# Tuning a minibinder against an Actinomycetota thiamine-binding protein domain

The target is a thiamine-binding protein domain-containing protein from Actinomycetota.

Target sequence: MSRVRLEFTVEPFVDAQPGEHVLAAWRAVEGRGYTLSRGPFSSEAVVSAGEAPSLIQEVLRAALWGGATHVSFQVDVLDGDTP

Starting minibinder: SPEPVSPEEIEALVERLGEEAAKTASPRELRKFYILRYKMVKLPRDGALDGPAGQRQWLGYARSFIVFFEQNGVDPALVRRLREQLDAYERQVQ

Co-folded model of the target and the binder:
């Protein structure tokens, strides 16, 4: 198991212009070289399982300092990965 | 002339459109929709719509559902009606 799907929701939701709470969280993910995918409620990236805990911590810190009032995470282990 | 738009009427329309979106939406996206809808519905009961922060939070949930409905094949005329009701409600509160 070498990869996970890391999905996060950062509130408050804003219109087409993301606020600093969202931008800071996105920068944390992209600053590690991962590609973000955005849905109507959340952002997600496929990341290495080894990096996921520290990335979650960084996303949470960045979102809170950017003014988030709620942050949630969902982590799915991706099947088919082998060492 | 248009009558005032209530949060309850908007919430009912969101529930109706959510049932339609459920025919197409992935289980992951649909679970997120229902969690957020529950949070949205709770806000008026907690008095949050009396102030601007709660109003922004409530509107943020409702407008995020428009994107979800558009992506999941809900009738565009119904989505437009929801958008119009949200715009009207927003004008009512400021």
């Amino acid at each position: 198991m070498s990869r996970v799907r890391l999905e996060f929701t950062v509130e408050p939701f804003v219109d087409a212009q993301p606020g600093e709470h969202v931008l800071a969280a996105w920068r944390a993910v992209e600053g590690r070289g991962y590609t973000l995918s955005r849905g109507p409620f959340s952002s997600e990236a496929v990341v290495s399982a080894g990096e996921a805990p520290s990335l979650i911590q960084e996303v949470l810190r960045a979102a809170l300092w950017g003014g988030a009032t709620h942050v949630s995470f969902q982590v799915d282990v991706l099947d088919g990965d082998t060492p | 002339s248009p009558e005032p738009v209530s949060p309850e009427e908007i919430e009912a329309l969101v529930e109706r459109l959510g049932e339609e979106a459920a025919k197409t939406a992935s289980p992951r996206e649909l679970r997120k929709f229902y969690i957020l809808r529950y949070k949205m519905v709770k806000l008026p009961r907690d008095g949050a719509l009396d102030g601007p922060a709660g109003q922004r939070q409530w509107l943020g949930y409702a407008r995020s559902f428009i994107v979800f409905f558009e992506q999941n094949g809900v009738d565009p005329a119904l989505v437009r009606r929801l958008r119009e009701q949200l715009d009207a409600y927003e004008r009512q509160v400021q």

Every structure and verdict here is a computed prediction, and none has been tested by experiment.

## 1. How does F65N change the interface?

F65, in the binder's third helix, packs against the target's loop residue F41. Replacing it with asparagine is predicted to be strongly deleterious. The model no longer places the binder reliably, probably because a small polar amide cannot replace a ring against an aromatic surface. The starting design remains the baseline.

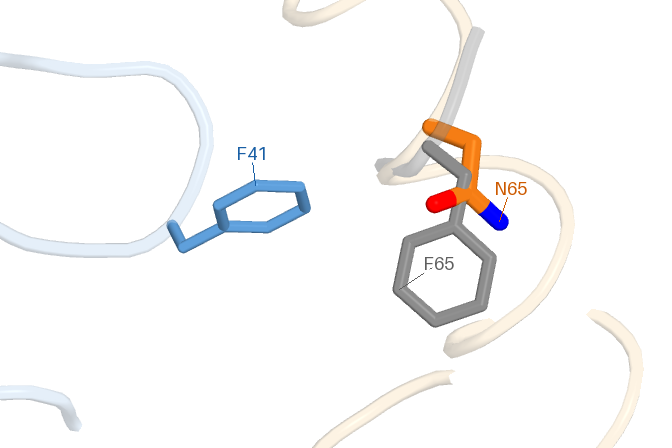
F65N near the target's F41, with the old side chain in gray, the new one in orange and the target in blue. Each close-up shows one of several predicted models, with close polar atoms joined by dashes; only those that persist from model to model count as bonds in the text.

## 2. What does R28Y do among charged neighbors?

R28, in the binder's second helix, forms salt bridges with the target's E7, E44 and D76, while lying near the like-charged R5. Tyrosine gives a predicted loss, and the binding position becomes uncertain. A neutral ring cannot form salt bridges, which likely outweighs any relief from the target's R5.

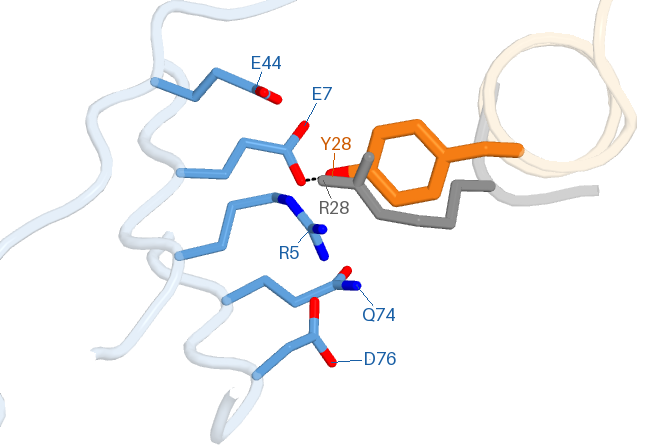
R28Y with the target's R5, E7, E44, Q74 and D76.

## 3. What happens with G60Y?

The binder's G60, in the third helix, only grazes the target's F13. With tyrosine, the design is far less likely to bind, by the model. No dependable arrangement emerges, so the cause is unclear, but the target's loop may pass too close to admit a large side chain.

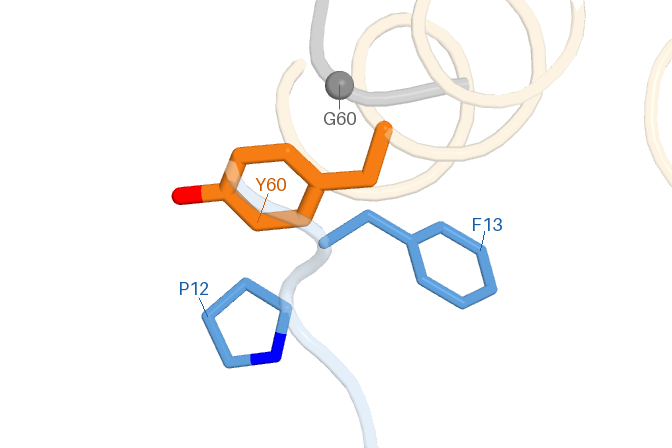
G60Y beside the target's P12 and F13.

## 4. Can leucine stand in for phenylalanine in F33L?

F33 reaches from the binder's second helix to the target's F41. The substitution is computed to be highly unfavorable, leaving no trustworthy model of the complex. Leucine is hydrophobic too, so shape may be the issue: its short, forked side chain may not cover the same surface.

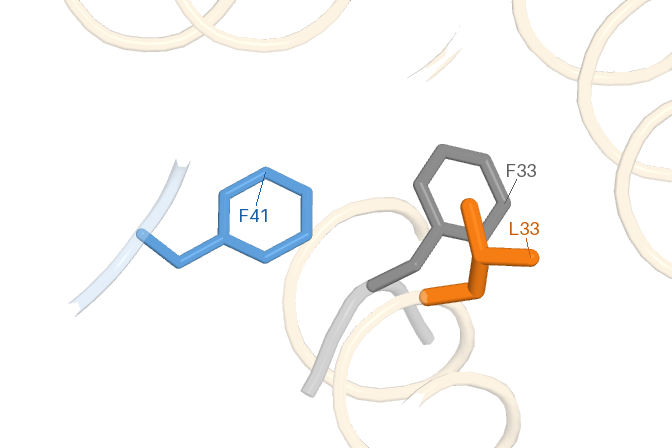
F33L near the target's F41, with the variant overlaid on the earlier design's pose.

## 5. How does F65I fare?

This trial exchanges the binder's F65, which rests on the target's F41, for isoleucine. The result is a large predicted loss, with no settled binding position. Since polar and aliphatic replacements both fall short, the broad, flat ring seems to matter.

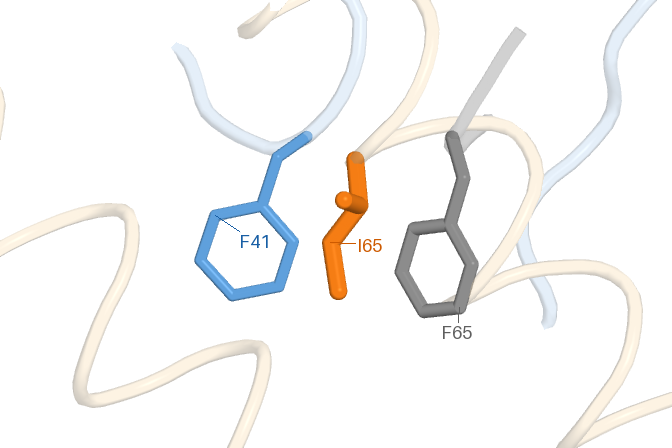
F65I next to the target's F41.

## 6. What does F33M bring?

Methionine now replaces the binder's F33, another partner of the target's F41. The substitution is predicted to be neutral and is not carried forward.

M33 still packs against the target's F41, perhaps because its long, flexible chain follows the ring in a way leucine cannot. Elsewhere, the binder's R28 packs against the target's R5 and its R31 hydrogen-bonds to the target's Q74, while its E29 leaves the target's P40.

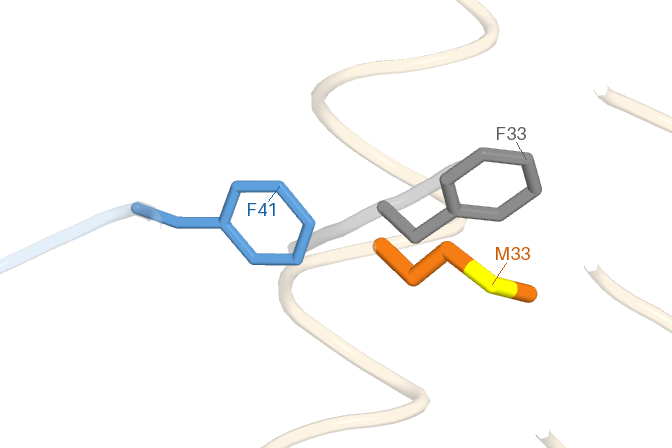
F33M next to the target's F41.

## 7. How does the complex respond to F68L?

F68, in the binder's third helix, lies against the target's P40 and F41. Leucine is predicted to destabilize the complex severely, and the model cannot dock the binder with confidence. Aromatic rings pack well against both proline and phenylalanine, and leucine may be too small to span the pair.

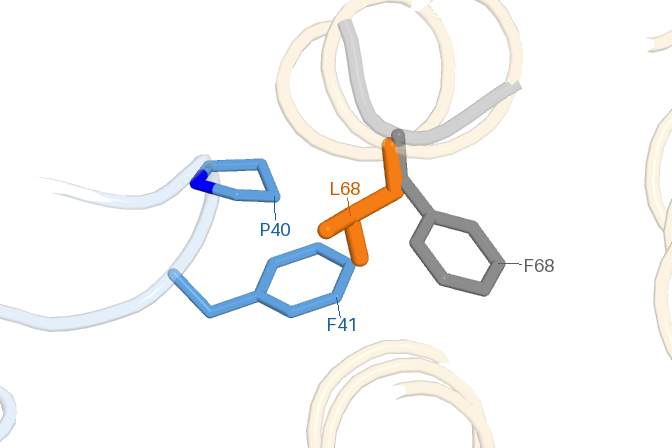
F68L near the target's P40 and F41, with the variant overlaid on the earlier design's pose.

## 8. What comes of L36V?

The binder's L36, in the second helix, touches the target's F13 and F41. Shortening it to valine is predicted to be beneficial, and this design becomes the baseline.

V36 keeps both partners, and the binder's R28 now packs against the target's R5. A compact hydrophobic group may let the surfaces settle together more easily, though the contacts alone do not explain the gain.

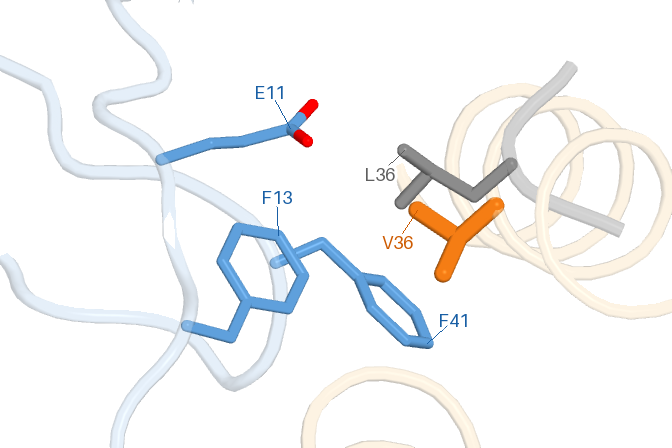
L36V with the target's E11, F13 and F41.

## 9. What does reversing a charge with E90R do?

E90, in the binder's fourth helix, sits close to the target's D15, another negative charge. Arginine is computed to be favorable and joins V36 in the baseline. R90 forms a salt bridge with that aspartate, so the likely explanation is that attraction replaces repulsion.

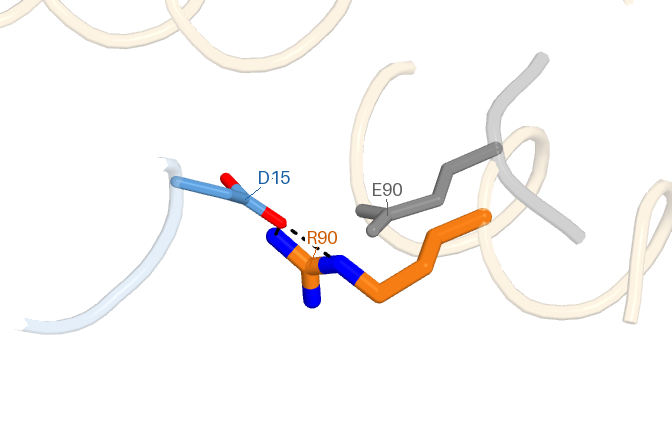
E90R beside the target's D15.

## 10. How does F65N behave alongside V36 and R90?

The binder's F65 still packs against the target's F41, and asparagine is tried on the updated baseline. The substitution is predicted to be deleterious, though less sharply than in trial 1.

This time the contacts can be read: N65 hardly reaches the target's F41. The binder's S64 gains a hydrogen bond to the backbone of the target's P40, which apparently does not make up for the missing ring.

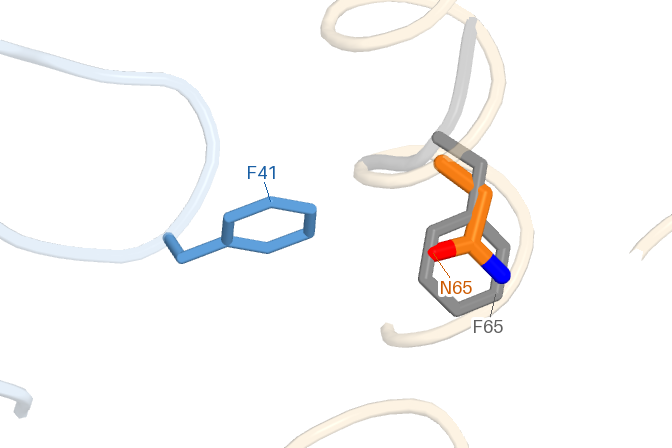
F65N on the updated baseline, near the target's F41.

## 11. What is the effect of S64D?

S64, in the binder's third helix, is tucked against the target's F13 and F41. Aspartate makes the design much less likely to bind, by the model, and no reliable placement is found. Burying a negative charge against these rings probably strips it of water without offering a compensating partner.

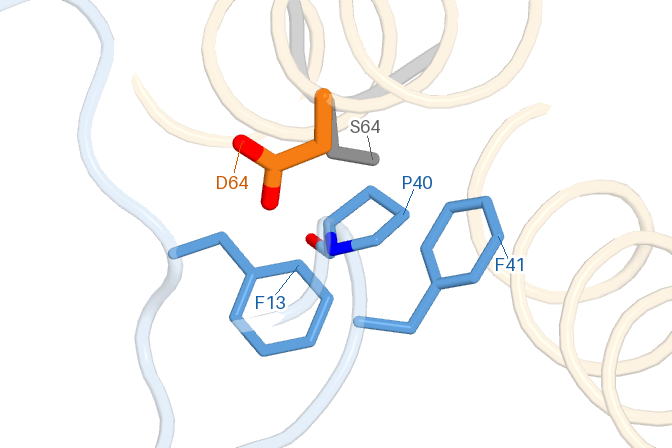
S64D among the target's F13, P40 and F41.

## 12. How does G60I play out?

In this baseline, the binder's G60 makes only glancing contact with the target's F13, V14 and D15. Isoleucine brings a large predicted loss.

I60 packs against those same residues, and the binder's K39 adds packing with the target's E11. However, the salt bridge from the binder's R90 to the target's D15 disappears. As with tyrosine, bulk may disturb the fit along this loop, so more contact need not mean a better interface.

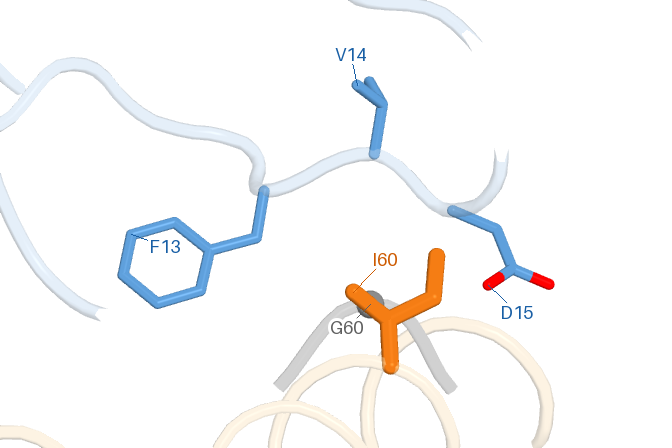
G60I against the target's F13, V14 and D15.

## 13. What follows from F33N?

Asparagine takes the place of the binder's F33, which packs on the target's F41. This is computed to be strongly unfavorable, and N33 scarcely touches its partner.

The binder's R63 trades its salt bridge with the target's D15 for a hydrogen bond to that residue's backbone, and the binder's S64 bonds to the backbone of the target's P40. Taken with leucine and methionine, the result suggests that position 33 needs both nonpolar character and reach.

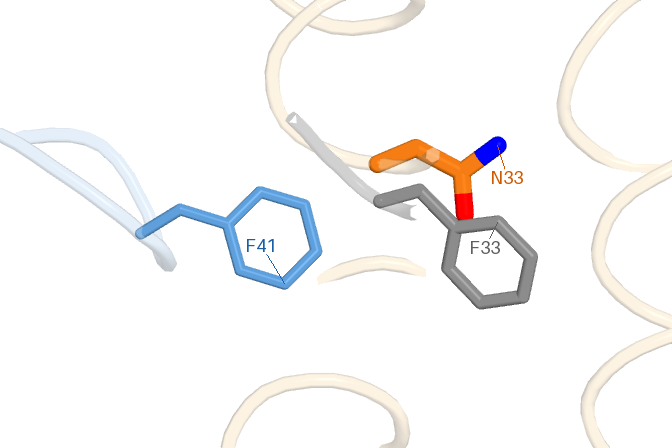
F33N near the target's F41.

## 14. What do Y38A and S64A do together?

The binder's Y38, in the second helix, has no persistent contact with the target, while its S64 touches the target's F13 and F41. Changing both to alanine is predicted to stabilize the complex, and both substitutions enter the baseline.

A38 stays clear of the target and A64 keeps serine's partners, although the binder's R63 loses its salt bridge with the target's D15. A methyl group plausibly suits the aromatic surroundings better than a hydroxyl or aspartate's charge. Neither substitution is tried alone, so the gain belongs to the pair.

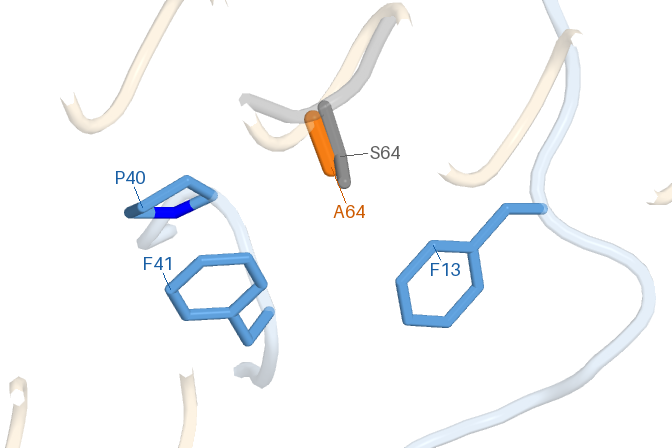
S64A among the target's F13, P40 and F41.

## 15. Does R37Y make a difference?

R37, in the binder's second helix, makes no lasting contact with the target. Tyrosine is predicted to be neutral, so the baseline keeps arginine. Y37 finds no steady partner either, which probably explains why the swap matters so little.

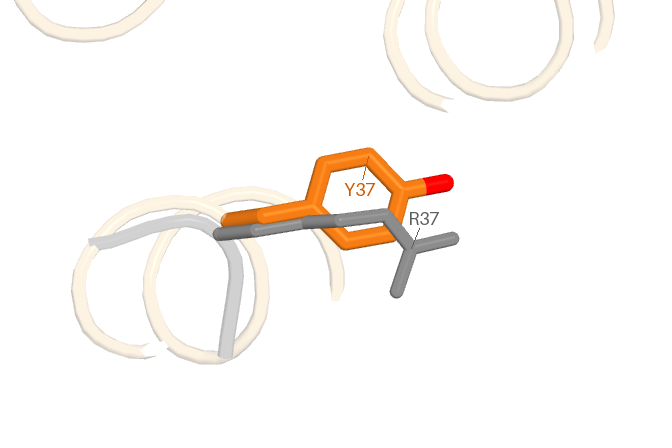
R37Y, with no target residue near enough to be drawn.

## 16. What does R90Y change?

The binder's R90, salt-bridged to the target's D15, becomes tyrosine. The outcome is a predicted loss, and arginine stays.

Y90 has no consistent target contact. The binder's R63 regains its salt bridge with the target's D15, while the binder's L59 stops packing there. With arginine ahead of both glutamate and tyrosine, the positive charge itself appears useful, beyond simply removing a repulsion.

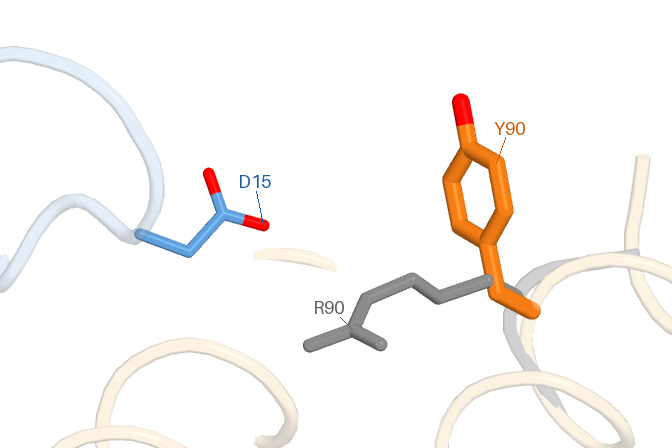
R90Y near the target's D15.

## What does this target want from a binder?

The best design carries L36V, Y38A, S64A and E90R. It is far more likely to bind than the starting design, by the model, and its interface is predicted with confidence.

Final sequence: SPEPVSPEEIEALVERLGEEAAKTASPRELRKFYIVRAKMVKLPRDGALDGPAGQRQWLGYARAFIVFFEQNGVDPALVRRLREQLDAYRRQVQ

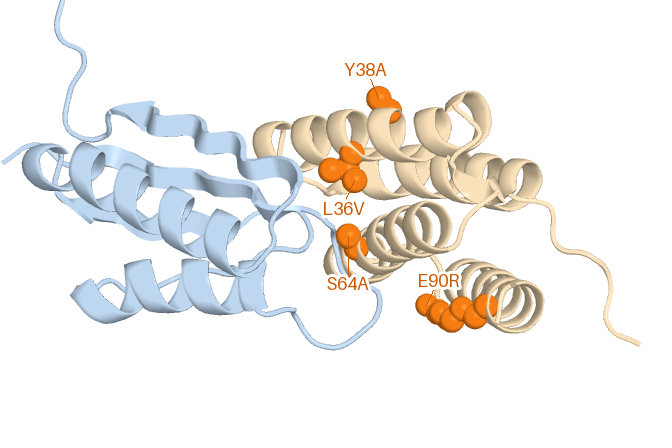
The final complex, with the target in pale blue, the binder in pale orange and the side chains that differ from the start as orange spheres.

The predictions favor a close hydrophobic fit around the target's F13, P40 and F41. Binder positions 65 and 68 do best with phenylalanine, and 33 takes phenylalanine or methionine. Smaller residues suit the neighboring spots: valine at 36, glycine at 60 and alanine at 64, the last supported only together with A38.

Around that core, the predictions favor positive charges facing the target's acids, with the binder's R28 meeting E7 and E44 and its R90 meeting D15. Other binder contacts persist but go untested: K32 pairs with the target's E7, K39 and Y61 engage its E11, and V67 rests on its P40.

The computed results argue against leucine or asparagine at binder position 33, giving up the rings at 65 or 68, adding bulk at 60, placing an acid at 64 or 90, and trading the arginine at 28 or 90 for tyrosine.